The target was 4-phosphopantetheinyl transferase from an Acidobacteriota bacterium.

Target sequence: MSRDPAVTLAVTLLIVPPPSEADSDLSLLDPGERARAARFTVEHPRRVFITARTALRLALGERLGRNPTSLAFVLGPHGKPKLKPAGETSTSTIQAHFNLSHSGNTIVIALTEGVELGVDVEELDRDTPTERLARRFFTQAEASAVEKAQEKDRNRVFFHCWTAKEAVLKATGSGLTVPVREVEVDPDPDAPPRLLALGGDVTEAGRWTLLRHEVPGRWIATVAYRGEARALVVKHSLPVRG

Starting minibinder: MTEEERQARELFYFNFIFEHAVRSTDVPIPVNKLLENYGITLDEDILLDRLEELSSKLAVDYEL

Folding the sequences together gives this model.
Amino acid sequence: MSRDPAVTLAVTLLIVPPPSEADSDLSLLDPGERARAARFTVEHPRRVFITARTALRLALGERLGRNPTSLAFVLGPHGKPKLKPAGETSTSTIQAHFNLSHSGNTIVIALTEGVELGVDVEELDRDTPTERLARRFFTQAEASAVEKAQEKDRNRVFFHCWTAKEAVLKATGSGLTVPVREVEVDPDPDAPPRLLALGGDVTEAGRWTLLRHEVPGRWIATVAYRGEARALVVKHSLPVRG
Amino acid sequence: MTEEERQARELFYFNFIFEHAVRSTDVPIPVNKLLENYGITLDEDILLDRLEELSSKLAVDYEL
């Protein structure tokens, strides 16, 4: 039991090194993950998948004091992966929660206890037609913010909004059943990320915490969960063997 | 704008949404739900050809 509850309440954002072109080590993956790895017909997404799942198993194994190969996963109602419960007890325990995201060569894992969370990461791709995408998929206020930004900042405004929206949807476990426009966010990328409304509900939005980590000019990651603010602890893992 | 140009634009939007959806779930992608939610309209032949390509490249299943 922690002597200071504020010190024990954290979200870990683990930054995983990019996949090595030489590494295809499957030794920590289960048979289902190995079968999926074999289905890819393009090498880069295959390596990202293997690296991400290996890193996830190592991170959870360390956090739980369990062999990474012994971890089993189940899916939520809309496909969000979760740890399979270890067993039944007569007492409630606080469960580890995780979410994984990748974009290009960037892979992140968000970890916490006691609340479900979502994470989304996006590399700031200069070729993304951000104004067109925002007009099509964002609220009018968010799209206006992208349009009004200086050209050099438009990708940052767009992906600030996009990652915040996606992190919230991933945290709810509603997955692909809710379009991103239903998640309204403060579009100012120089302000802390903030949920303004969820399905039009401003009061519910106020119960959410959003945390952002940005590597300027390279990528943005946003973590979301329903609950009180926690510290964001950013860590780098060692390269997955390759 | 020609119908071909419109289909190309809609296919671009679909590619963006579908590739992101692949990164978000391990269950089959509910394609008709995505199309409905984002207001994307594609000829069936164009959609099915693209789905076959993406499913193979990204090792993902889908359902309509």

All structures and binding effects described here came from computation rather than measurement.

## Variant 1: H20R/L58F

In the starting binder, His20 hydrogen-bonded to target Glu122 and lay against Trp162, while binder Leu58 touched target Pro45. The predicted effect was positive, and this variant became the template for further substitutions. Arg20 kept the tryptophan contact and formed a salt bridge with Glu122. Phe58 stayed on Pro45 and added a backbone hydrogen bond to target Arg36. Charge pairing plausibly helped, but neither substitution was tested alone.

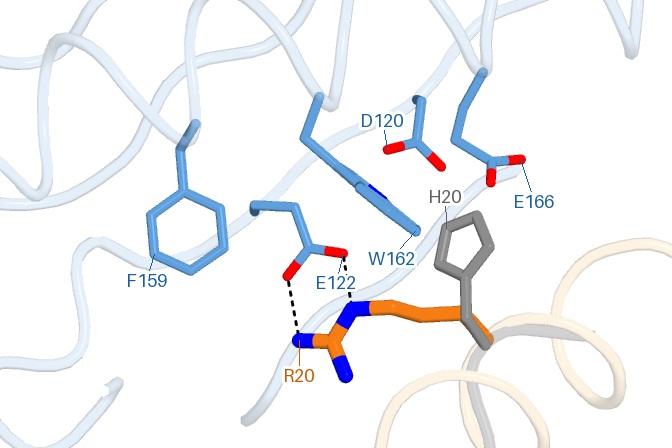
H20R near target Glu122 and Trp162, with the old side chain gray, the new one orange and target residues blue. Only one of the repeated predictions is pictured each time, with dashes for its possible hydrogen bonds; some don't hold up in repeat predictions, and the text doesn't count them.

## Variant 2: R23I/Y38W

Binder Arg23 engaged target His102 and Glu122; binder Tyr38 contacted target Arg136, Phe137, Pro179 and Val180. The pair ranked level with the template and was dropped. Ile23 still touched His102 but lost the hydrogen bond and salt bridge, while Trp38 reached target Trp162, Leu176 and Val178. Wider nonpolar contact may have offset the polar losses.

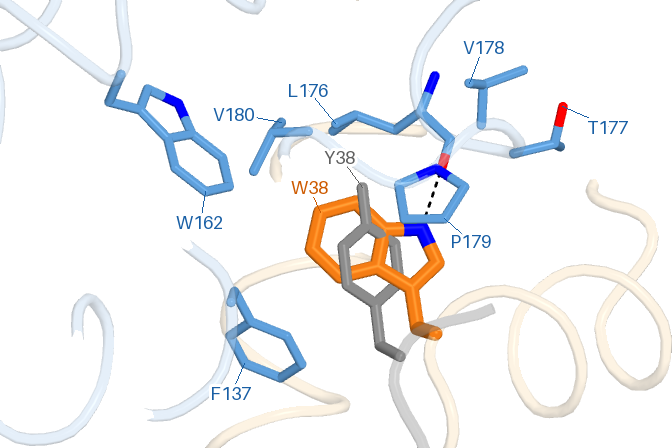
Y38W among target Phe137, Trp162 and Leu176 through Val180.

## Variant 3: F16S

Binder Phe16 sat against target Leu133, Phe158 and Trp162. With serine there, the design ranked far lower. Ser16 only grazed Leu133, suggesting that this hydrophobic patch needed a large nonpolar partner.

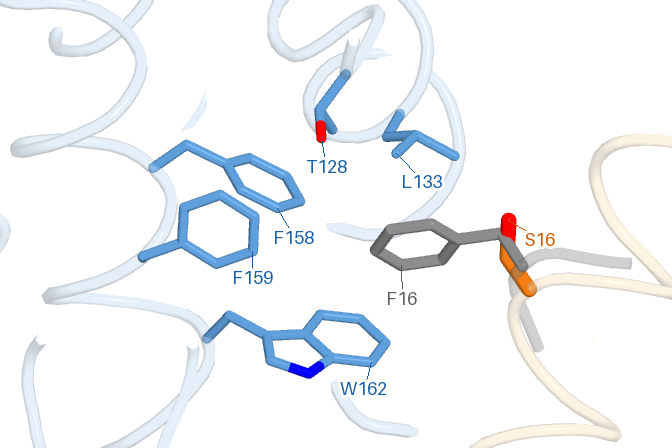
F16S beside target Leu133, Phe158 and Trp162.

## Variant 4: R23K/A59Y

Binder Arg23 hydrogen-bonded to the target's His102 backbone and paired with Glu122. Binder Ala59 rested on target Arg39 and Phe40, its backbone bonded to Arg36. The predicted effect was strongly negative. Lys23 kept the salt bridge, but both hydrogen bonds disappeared, as did the Phe40 contact and two bonds between binder Ser56 and target Thr41. Tyrosine's bulk may have displaced this segment, although lysine could also have contributed.

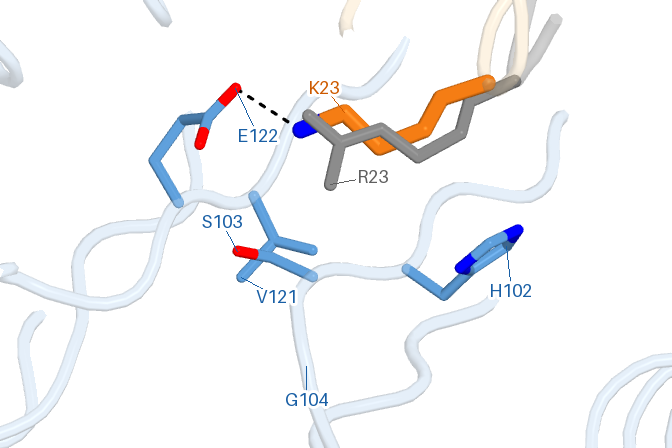
R23K near target His102 and Glu122.

## Variant 5: P30Q/D61L

Binder Pro30 touched target Leu176, and binder Asp61 formed a salt bridge with target Arg39. The ranking hardly moved, so the template stayed. Neither new residue held a consistent target contact, which suggested that both original interactions were dispensable.

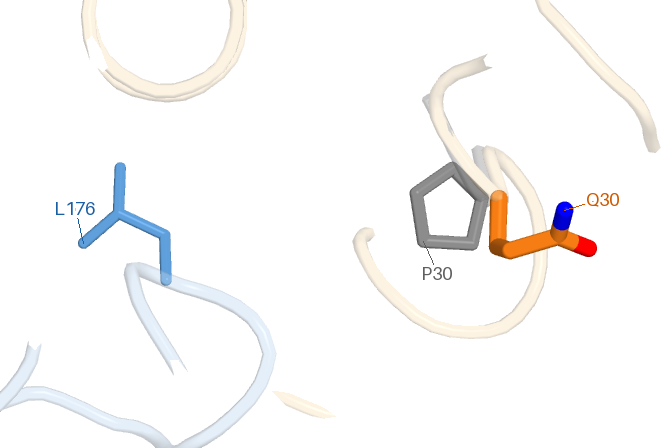
P30Q beside target Leu176.

## Variant 6: L34I

Leu34, in the binder's second helix, leaned on target Leu176. Its isomer ranked higher and was carried into the template. Ile34 itself only brushed target Leu176 and Thr177, but binder Tyr38 gained packing against Leu176 and a hydrogen bond to its backbone, while binder Ala21, Ile29 and Pro30 left that leucine. The benefit may have come indirectly, from neighbours settling around the β-branched side chain.

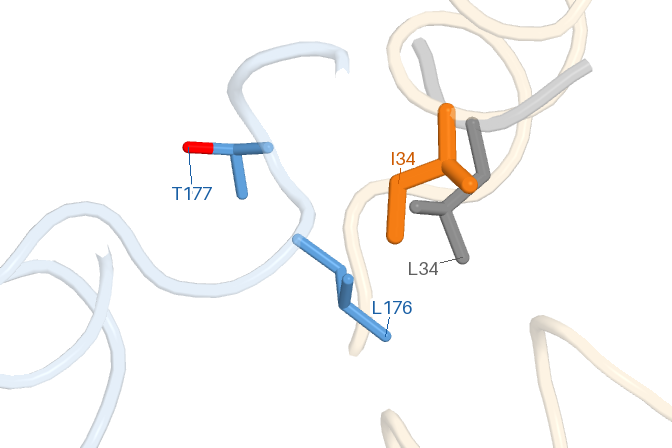
L34I next to target Leu176 and Thr177.

## Variant 7: R20P

Binder Arg20 paired with target Glu122 and lay along Trp162. Proline had a large negative predicted effect. It scarcely reached either residue, and the salt bridge was gone. Lacking a backbone amide hydrogen, it probably also disturbed the first helix.

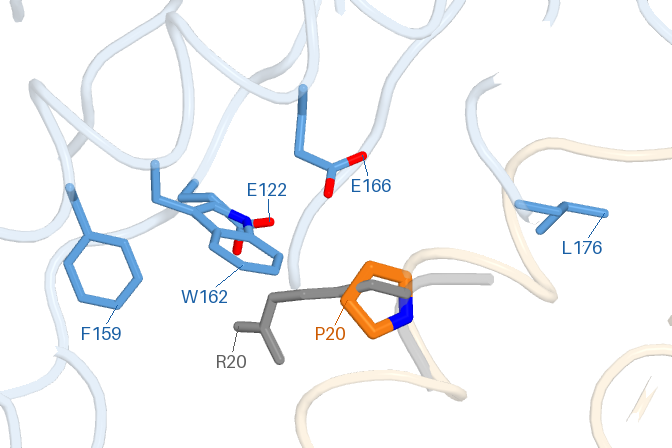
R20P near target Glu122 and Trp162.

## Variant 8: Y13R/K57Y

Binder Tyr13 contacted target Arg132, Leu133, Arg136 and Phe137; binder Lys57 touched target Val42 and Pro45. This variant ranked lower. Tyr57 preserved both contacts, whereas Arg13 kept only Arg136 and Phe137. Repulsion from Arg136 was a likely cause, though not an isolated one.

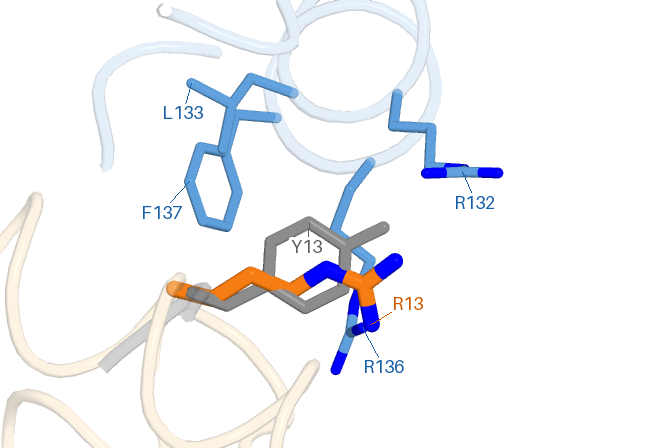
Y13R among target Arg132, Leu133, Arg136 and Phe137.

## Variant 9: V60Q

Binder Val60 made only glancing contact with target Arg36 and Arg39. The predicted effect was neutral, and valine was retained. Gln60 added a hydrogen bond to Arg36, perhaps worth little more than the bonds to water it replaced.

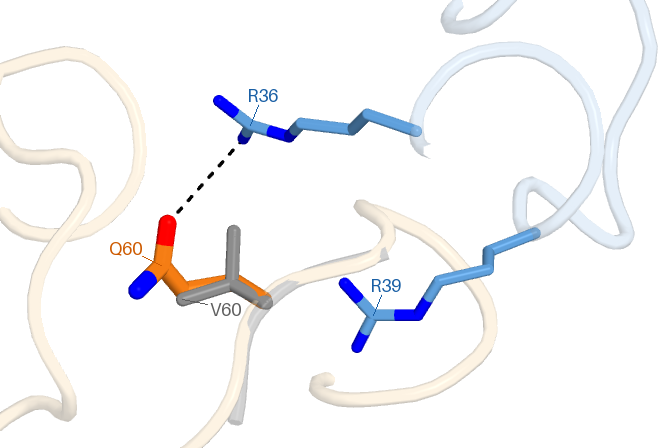
V60Q beside target Arg36 and Arg39.

## Variant 10: G39F/V60E

The backbone of binder Gly39 hydrogen-bonded to target Arg136, while binder Val60 skirted target Arg36 and Arg39. Together the substitutions ranked far lower. No reliable binding pose emerged, so contacts could not explain the result. One possibility was that the binder's loop needed a backbone geometry accessible mainly to glycine.

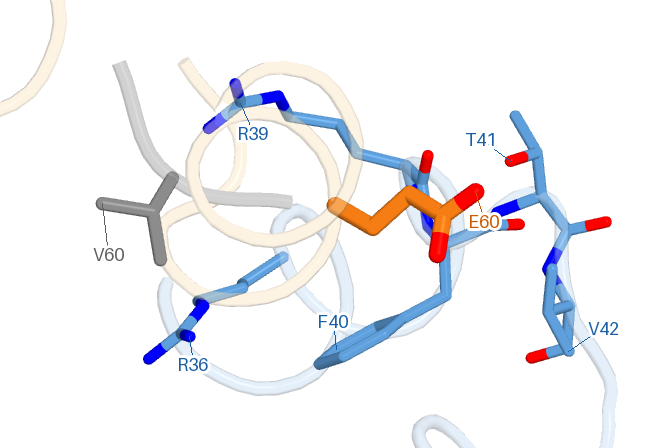
V60E, overlaid on the template's pose, near target Arg36 and Arg39.

## Variant 11: F12Y

Binder Phe12 lay against target Pro129 and Leu133. Tyrosine ranked about equally and was not adopted. Its ring kept both contacts, and the added hydroxyl apparently contributed little.

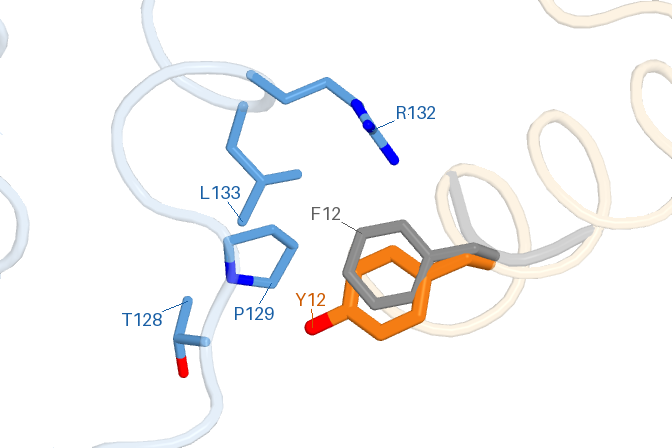
F12Y beside target Pro129 and Leu133.

## Variant 12: E10K/F16M

Binder Glu10 formed a salt bridge with target Arg136, and binder Phe16 covered target Leu133, Phe158 and Trp162. A strongly negative predicted effect followed. Lys10 found no stable partner, and Met16 no longer reached Phe158. Both charge reversal and poorer filling of the hydrophobic patch may have mattered.

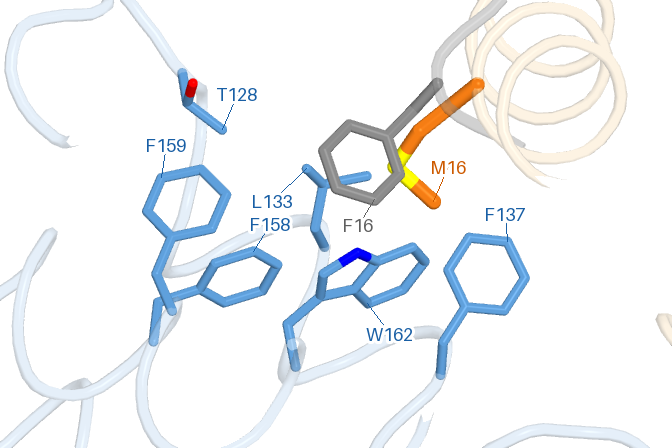
F16M facing target Leu133, Phe158 and Trp162.

## Variant 13: A59V

Binder Ala59 nestled against target Arg39 and Phe40, with backbone hydrogen bonds to Arg36 and Arg39. Valine ranked lower. It kept the packing but lost those bonds, and binder Ser56 and Phe58 each lost a backbone bond too. Even modest extra bulk seemed to hold this stretch away from the target.

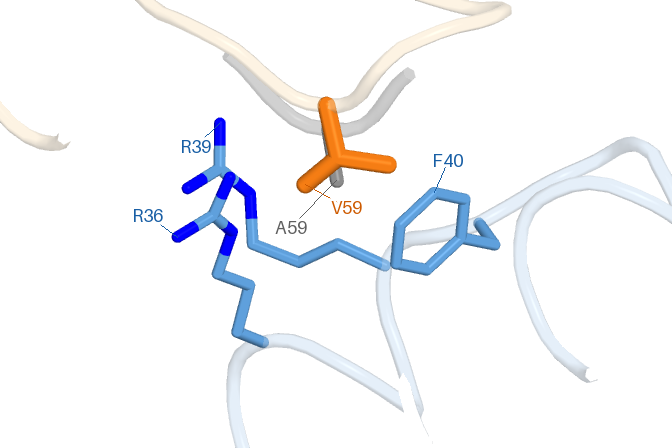
A59V near target Arg36, Arg39 and Phe40.

## Variant 14: K33E/A59F

Binder Lys33 touched target Thr177, and binder Ala59 contacted target Arg36, Arg39 and Phe40. The predicted effect was negative. Glu33 still touched Thr177, while Phe59 came with the same backbone bond losses as valine. That pattern pointed to crowding at position 59, without excluding a cost from Glu33.

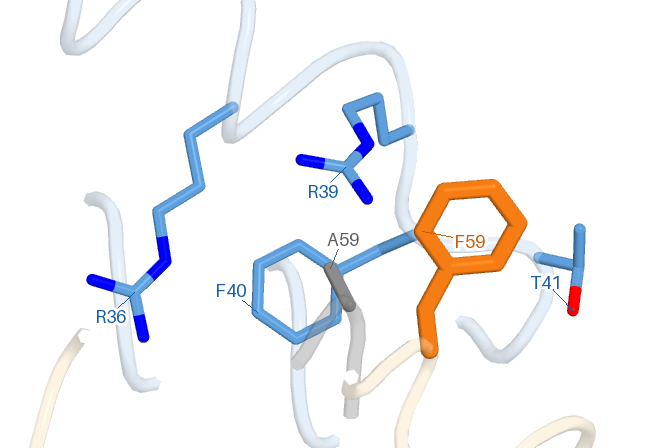
A59F beside target Arg36, Arg39, Phe40 and Thr41.

## Variant 15: Y13D/R23H

Binder Tyr13 lay across target Arg132, Leu133, Arg136 and Phe137, while binder Arg23 engaged target His102 and Glu122. The ranking was essentially unchanged, and the template stood. Asp13 formed salt bridges with both target arginines; His23 hydrogen-bonded to His102 but lacked the Glu122 pairing. The new charge pairs may have compensated for that loss and for reduced packing.

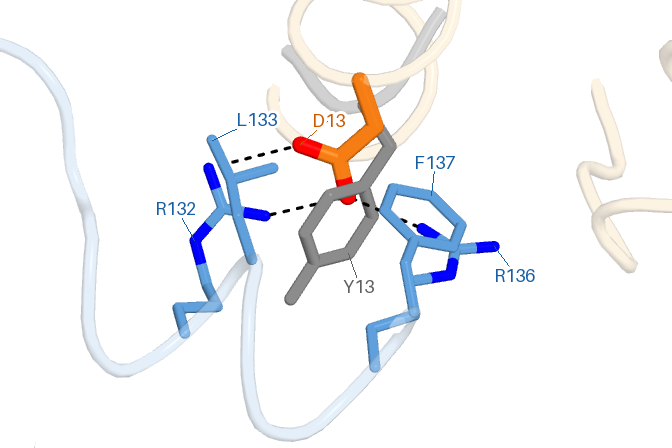
Y13D among target Arg132, Leu133, Arg136 and Phe137.

## Variant 16: E10W

Binder Glu10 paired with target Arg136. Replacing it with tryptophan gave a lower ranking. The indole rested against Arg136, but packing apparently could not stand in for a complementary charge.

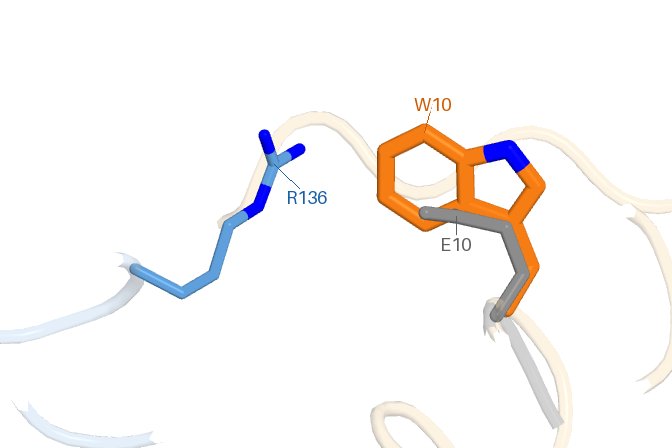
E10W next to target Arg136.

## Variant 17: R9M/Y13K

Binder Arg9 sat near the like-charged target Arg132, and binder Tyr13 spanned target Arg132, Leu133, Arg136 and Phe137. The combined predicted effect was negative. Met9 removed one charge conflict but made little contact. Lys13 introduced another beside Arg136 and lost Arg132 and Leu133. As with Arg13, a positive charge here seemed unfavorable.

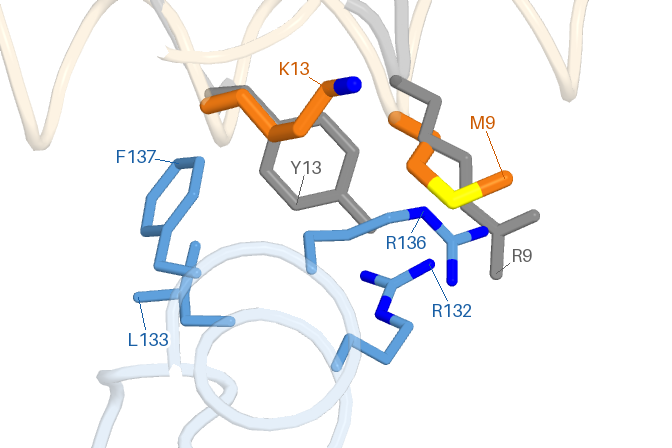
R9M/Y13K near target Arg132, Leu133, Arg136 and Phe137.

## Variant 18: S56G

Binder Ser56 hydrogen-bonded to target Thr41 through both backbone and side chain. Glycine ranked alongside the template and was not kept. The backbone bonds survived, suggesting that the hydroxyl was expendable.

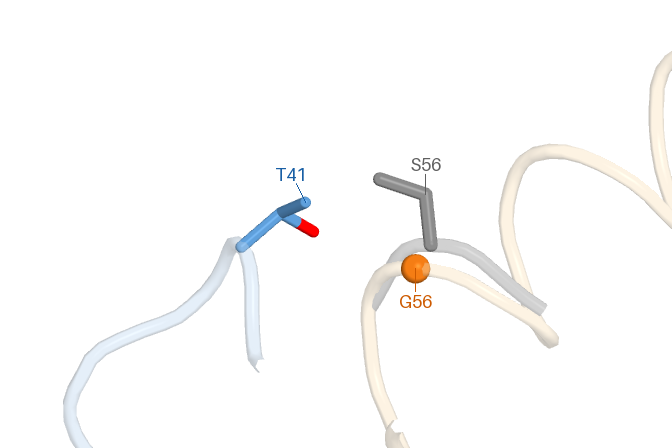
S56G beside target Thr41.

## Final design and target preferences

The best design carried H20R/L34I/L58F and ranked higher than the start, with a confidently predicted interface.

Final sequence: MTEEERQARELFYFNFIFERAVRSTDVPIPVNKILENYGITLDEDILLDRLEELSSKFAVDYEL

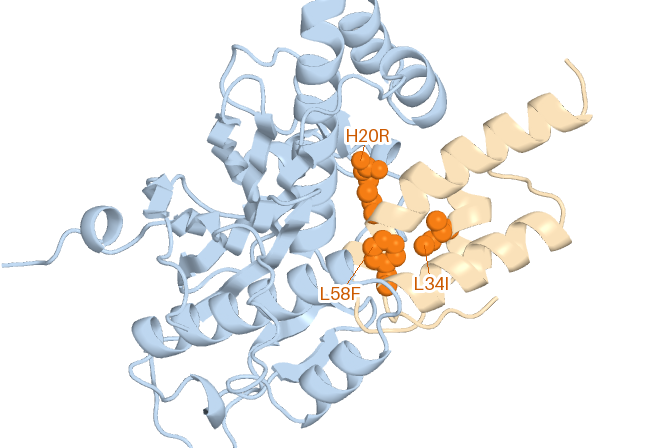
The final complex, with the target pale blue, the binder pale orange and the H20R/L34I/L58F side chains as orange spheres.

On the binder's first helix, the predictions favored a large aromatic at position 16 against target Leu133, Phe158 and Trp162, an acid at 10 facing target Arg136, and arginine at 20 beside target Glu122 and Trp162. Position 13 suited tyrosine and, in a paired substitution, tolerated aspartate.

Further along the binder, they favored isoleucine at 34 and an aromatic at 38 against target Phe137 and the Leu176 to Val180 stretch. A small alanine at 59 appeared to preserve backbone bonds to target Arg36, Arg39 and Thr41. Binder Phe58 was favored together with Arg20.

The predictions argued against serine at binder position 16, proline at 20, tryptophan at 10 and added bulk at 59. On the less direct evidence of paired substitutions, they also disfavored positive charge at 10 or 13, and the combination G39F/V60E.